# Designing a minibinder against an Imm33 domain protein

The target is an immunity protein Imm33 domain-containing protein from Micromonosporaceae.

Target sequence: MTDKDIVGLDAGFSVGMHPINGLRHPAGKRSSGWYIWSGEDFPEVFHPQHVLHVVELLPEIRPYLDLPPGWRFLIAPGYEDVWQDDSLFDV

Starting binder: QNLTFEEAVEIAYFLVLPAKQRGASEDLMVEIFYKSIKALKPYLEVEANPSKEEARKILEKKLQ

Modelled complex:
């Protein structure tokens, strides 16, 4: 995964809103496989962003971006959950 | 780093998948796909500006 690979960032993303969620599909052409969103609800719309830009907005997610396809994370102040979800390969 | 149009199509399709998995209508998927291609336009090696109906045809082929 490179800094210019594409992340799907929640179209309604709000800096400072928690929890921050991520899930990773298999990577594709110039795609990291990552979808990142804020709040509890999975959004229907994501915008393309470079990995570098998303890390600049959300430096706290950087440690999780090395997780392989099929993994998810959820973070909030004082809380962290990281787990595998095999359904992410059904894309 | 510049994108070919085919690479932009693949990225736009990637952005459609969450809606597809939730059973979104084709009209909603076309809207997402079209807007995603427009958002990627500044990065294209060669300028391309498909209409929404051209985008629909491209997406329908991907969905086969």

None of these binders has been made or tested, so all structures and binding effects are predictions.

## The contacts at target P48, R30 and Y35

L40I against the starting binder, which is the first parent, is a tie in predicted binding. L40, in the binder's second helix, rests against P48 of the target, whereas isoleucine, branching closer to the backbone, only grazes it. Elsewhere, binder Q21 gains a hydrogen bond to target H25 and binder N2 loses its backbone hydrogen bond to target R30. These shifts may cancel out. The parent stays.

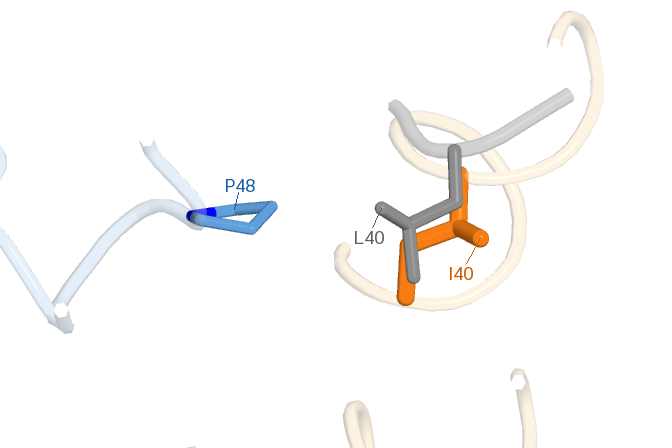
L40I beside target P48, with the old side chain in gray, the new one in orange and target residues in blue. In every panel, a dashed line is a polar contact in that particular model; some don't hold up in repeat predictions, and the text doesn't count them.

The E7W/P18L mutant shows a loss in predicted affinity and is dropped. Both positions are in the binder's first helix, where E7 forms a salt bridge with target R30 and P18 nestles against the target's Y35, F42 and F46. Tryptophan removes the charge, and leucine puts a longer side chain among the aromatic rings. Either could hurt, but the mutant cannot be placed reliably on the target, so its contacts are unknown.

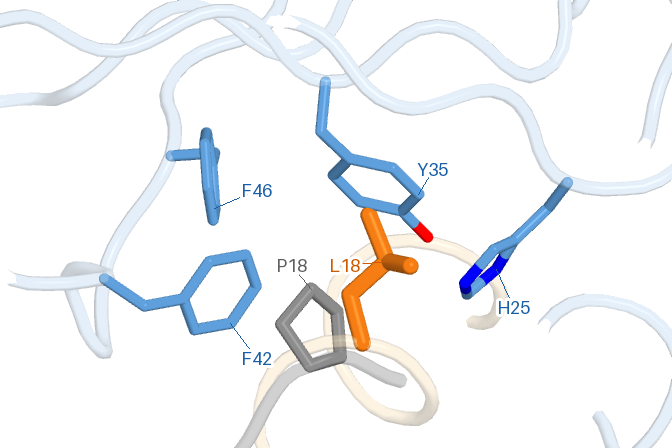
P18L laid onto the parent's pose, with target H25, Y35, F42 and F46.

With Q1M and F14I installed, the binder is expected to bind less well. In the parent, the N-terminal Q1 touches target K4 and hydrogen-bonds to R30, a bond that methionine's side chain cannot replace. Binder F14, in the first helix, lies against target S31, G33 and Y35, with a backbone hydrogen bond to Y35. Isoleucine may cover that surface less well than a flat ring, although no dependable binding mode emerges to check this. Neither mutation is kept.

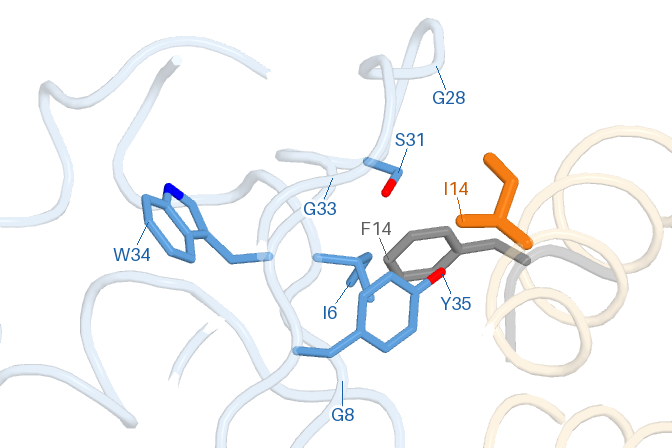
F14I with nearby target residues, including S31, G33, W34 and Y35.

E7D versus the parent comes out about even in predicted binding. The shorter aspartate still lies against target R30 and forms a salt bridge with it, and it adds one to neighboring K29. This basic loop seems to accept either acid, though the added ion pair brings no clear benefit. E7 stays.

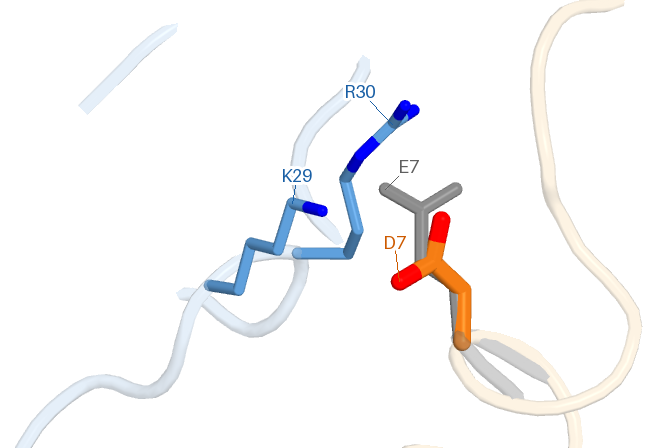
E7D beside target K29 and R30.

## The target's strand surface and neighboring basic loop

The L3W/L15M mutant gives a large gain in predicted affinity. In the binder's N-terminal loop, L3 touches only target R30, while the broader tryptophan also reaches I6. In the first helix, M15 keeps leucine's contacts with target F46, H47 and P48 and extends to G8. A flexible, unbranched side chain plausibly suits the space beside that glycine.

The surroundings adjust too. Binder E7 adds a salt bridge to target K29 and binder I11 meets target S31, while binder F14 eases away from G33 and Y35, and binder A39 from P48. The credit cannot be divided between the two mutations, and both go into the new parent.

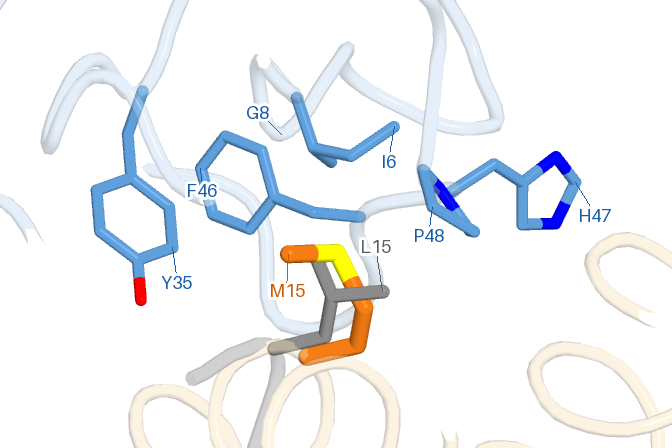
L15M among target I6, G8, Y35, F46, H47 and P48.

Adding N2K and Y43F is expected to make an inferior binder. Binder K2 retains the backbone hydrogen bond to target R30, and F43 in the second helix sits against target H50 just as tyrosine does, so the contacts do not explain the decline. A new positive charge near a basic loop is one possibility, and the missing hydroxyl is another. The parent is unchanged.

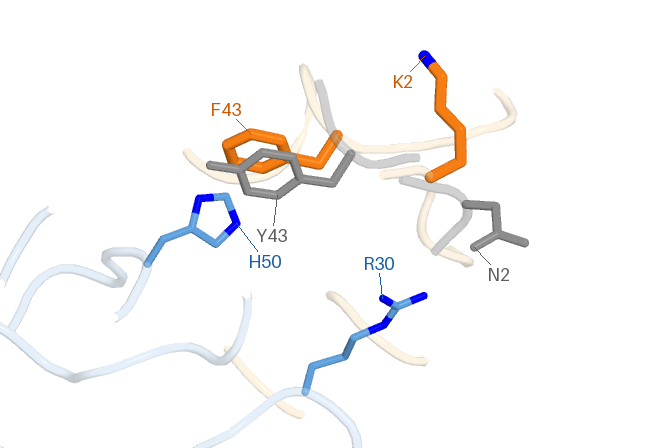
Y43F and N2K, with target H50 and R30.

Comparing E7Q/A39S with the parent, the predicted advantage goes to the parent. Glutamine is about the size of glutamate and still touches target R30, but being neutral it gives up the salt bridges to K29 and R30. Serine at binder position 39, like alanine, hardly reaches target P48. Binder Q21 finds a hydrogen bond to the target backbone at S87, but the N2 hydrogen bond disappears, as does the packing of binder I32 and Y43 on target V45 and H50. The lost charge is a reasonable suspect, though it is not tested alone.

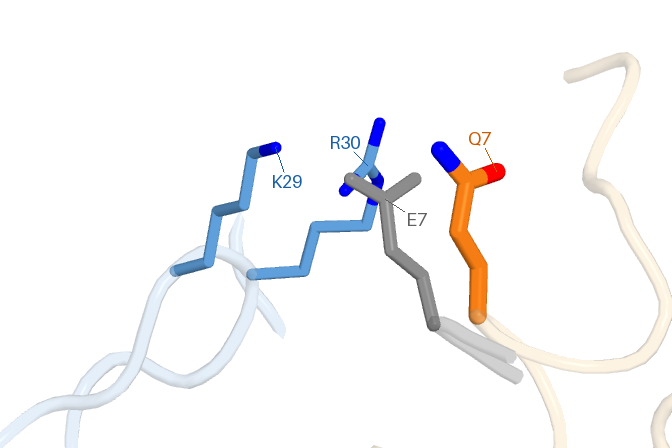
E7Q next to target K29 and R30.

The M15L/L40R mutant loses predicted affinity and is discarded. Back as leucine, binder position 15 touches target F46 and P48 but misses G8 and H47. R40 swaps a hydrophobic contact with P48 for a charged side chain that scarcely meets it. Binder F14 recovers its packing on target G33 and Y35, but binder W3, I32 and Y43 let go of target I6, V45 and H50. This fits a preference for methionine at 15, although the arginine could equally be responsible.

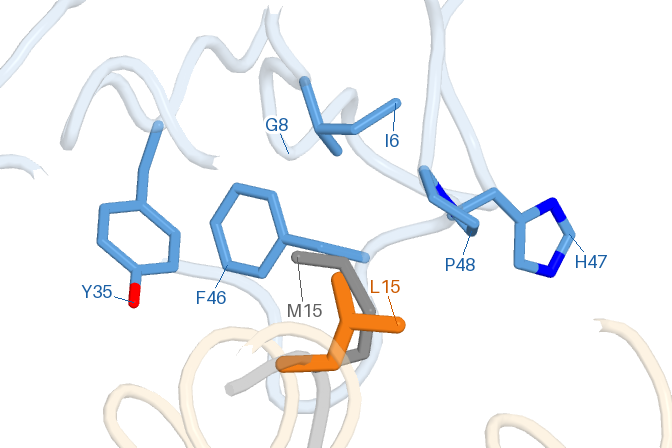
M15L with target I6, G8, Y35, F46, H47 and P48.

With M15R and S36A, the binder is predicted to be far weaker, and the parent stands. No trustworthy complex is obtained, so any explanation rests on the parent's structure. Arginine would bring a charge into the largely nonpolar site that M15 fills between target G8, F46, H47 and P48, which is probably costly. S36A, in the second helix, removes a hydroxyl from a residue that touches target P48.

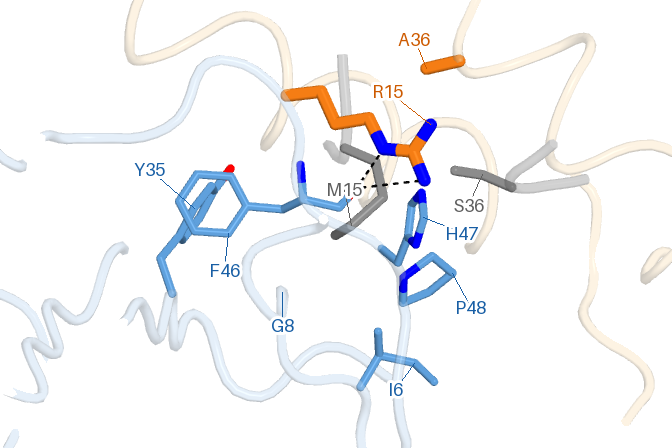
M15R and S36A, with target residues including G8, F46, H47 and P48.

## The aromatic cluster and the loops at target K29 and E44

Q1Y/P18Y against the parent leaves the parent far ahead in predicted binding. In this parent, binder Q1 touches target K4 and hydrogen-bonds to H50, while the compact P18 ring sits against target Y35, F42 and F46. A tyrosine at 18 may be too big for that cluster, and replacing proline could also change the shape of the helix. The mutant's position on the target is uncertain, so a contribution from Q1Y remains possible.

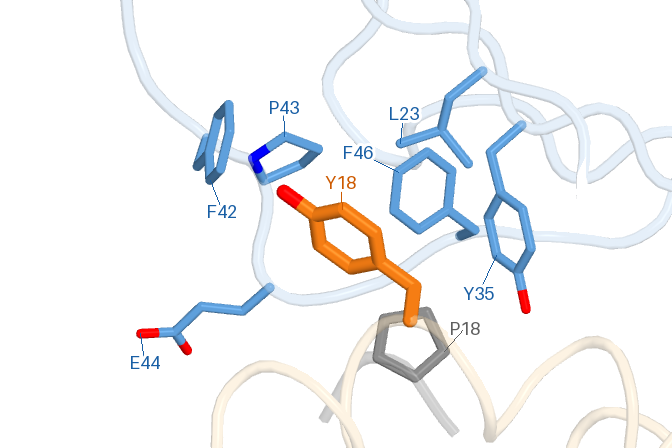
P18Y with surrounding target residues, including Y35, F42, E44 and F46.

The E7L/S36H mutant shows a large loss in computed affinity and is rejected. Leucine cannot reproduce the salt bridges from binder E7 to target K29 and R30, and histidine needs considerably more room than serine beside target P48. Lost charge pairing and crowding are both plausible, but there is no reliable pose to distinguish them.

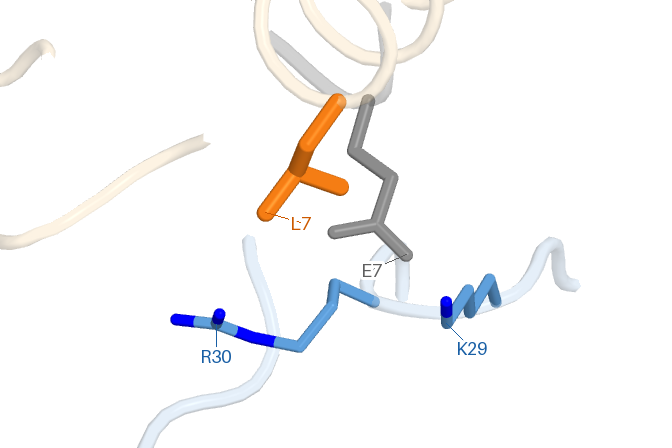
L7, from E7L, beside target K29 and R30.

With R22N alone, the binder is predicted to bind better. R22, toward the end of the binder's first helix, leans on target F42. The shorter asparagine instead lies against target E44 and hydrogen-bonds to it, and a backbone-to-backbone hydrogen bond appears between binder A19 and E44. Binder F14 loses its contact with target S31.

Arginine might look like the natural partner for a glutamate, but it is not paired with E44 in the parent. The smaller amide probably lets the helix settle closer to this target loop. R22N is carried forward.

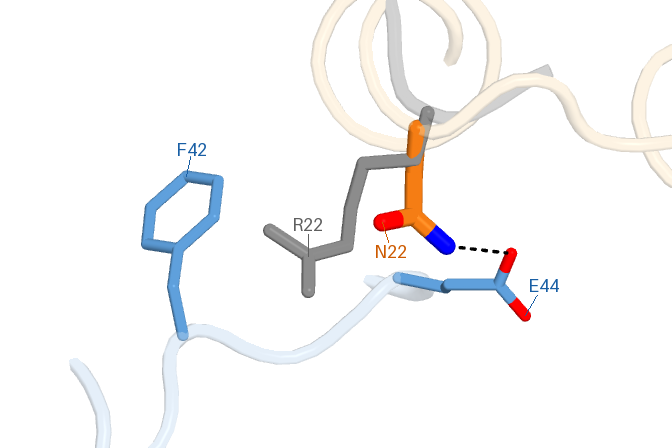
R22N with target F42 and E44.

Setting E7F/P18L against this new parent gives a large predicted advantage to the parent. Phenylalanine removes the acid facing target K29 and R30, and leucine again replaces the proline against target Y35, F42 and F46. As with E7W/P18L, no convincing binding mode is found. Both mutants alter the same two positions, so they cannot tell us which matters more.

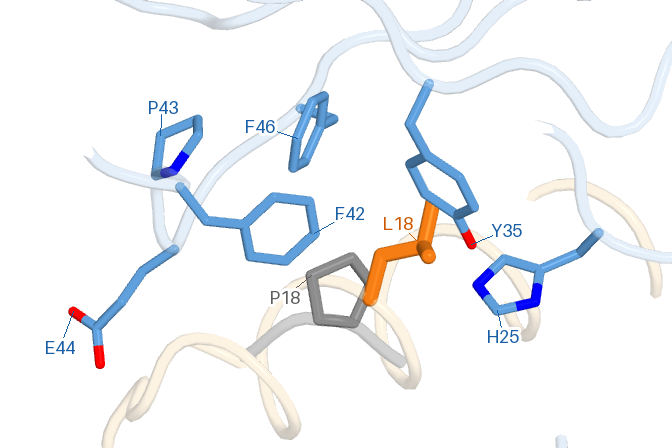
P18L superimposed on the parent's pose, with target residues including Y35, F42 and F46.

## The edges of the interface

The L17K/K35E mutant gains predicted affinity and becomes the parent. L17, in the binder's first helix, only brushes target Y35, and lysine does little more, skimming H25 and Y35. Binder position 35, in the second helix, has no persistent target contact as either lysine or glutamate. The visible change is that binder F14 now meets target W34. The mutated residues' own contacts do not account for the gain, which may come indirectly through charge distribution or the seating of the helix.

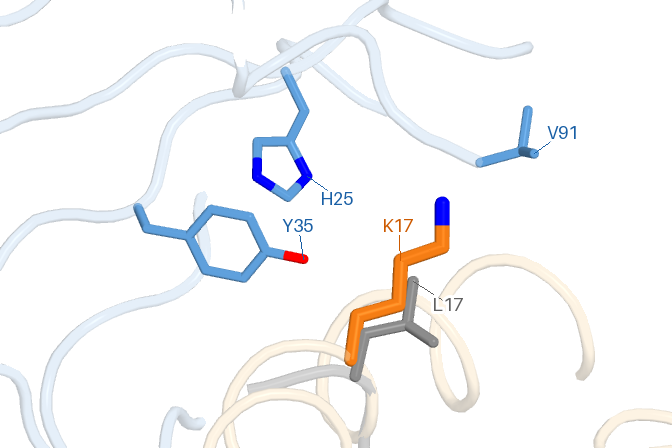
L17K near target H25, Y35 and V91.

With W3M and E10D installed, the binder is expected to improve, and both mutations are kept. Methionine at binder position 3 stays on target R30 but gives up tryptophan's contact with I6, which binder L40 now touches. Position 10, in the first helix, stays clear of the target with either acid. Binder E7 also loses its salt bridge to R30, and binder I11 its contact with target S31. The contacts offer no clear reason for the gain, but they suggest that neither the tryptophan nor that particular salt bridge is essential.

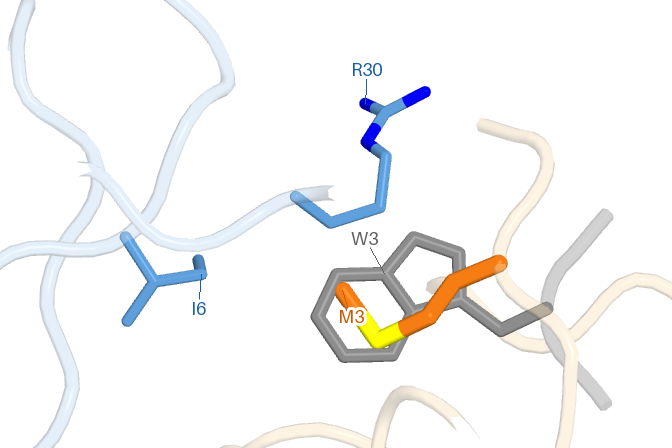
W3M with target I6 and R30.

A24I/A39Y versus the parent favors the parent in predicted binding. Both alanines are at the margin of the interface. In the loop between the binder's helices, I24 now presses against target E44. Y39 spreads over target P48, Q49 and H50, hydrogen-bonding to both H50's side chain and its backbone. However, binder N22 loses its packing and hydrogen bond with E44, and the A19 backbone bond goes too. The added bulk may displace the interactions that came with R22N, at a cost the new contacts do not repay. Both alanines stay.

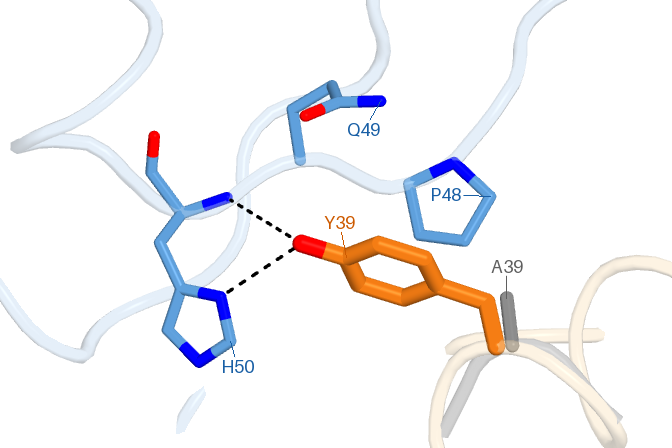
A39Y against target P48, Q49 and H50.

## What this target wants from a binder

The best design carries L3M, E10D, L15M, L17K, R22N and K35E relative to the start. It is predicted to bind far better than the starting binder, with a confidently modelled interface.

Final binder: QNMTFEEAVDIAYFMVKPAKQNGASEDLMVEIFYESIKALKPYLEVEANPSKEEARKILEKKLQ

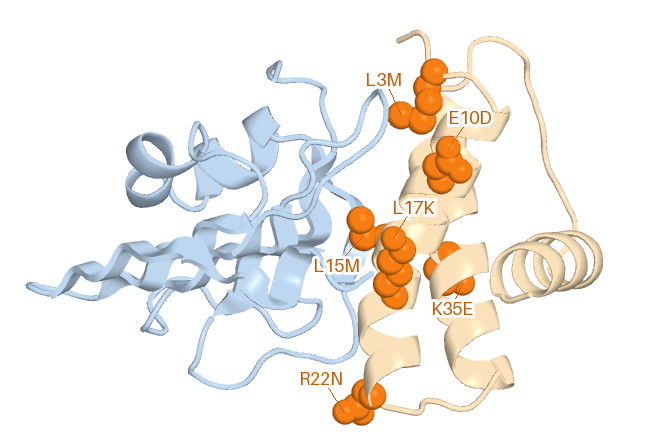
The final complex, with the target in pale blue, the binder in pale orange and side chains that differ from the start as orange spheres.

The predictions favor a largely hydrophobic face on the binder's first helix. I11 lies on target I6 and R30, and the aromatic F14 covers H25, G33, W34 and Y35, with a backbone hydrogen bond to Y35. The flexible M15 spans target G8, F46, H47 and P48, while the compact P18 fits against Y35, F42 and F46. The second helix supports this face, with binder I32 on target V45, the small S36 on P48, L40 on I6 and P48, and Y43 on H50.

At one end, the models favor a short polar side chain at target E44. Binder N22 supplies it, accompanied by the A19 backbone bond and packing from L28, and R22N is the only gain traceable to a single mutation. At the other end, they favor an acid at binder position 7, near target K29 and R30, although the final E7 simply lies against K29. Beside it, methionine at position 3 is enough to cover R30.

The predictions argue against removing that acid, putting a charge at 15 or 40, enlarging P18, replacing F14 with isoleucine, or adding bulk that disturbs the E44 contacts. Each of these warnings comes from double mutants, so the blame for any single mutation remains an inference.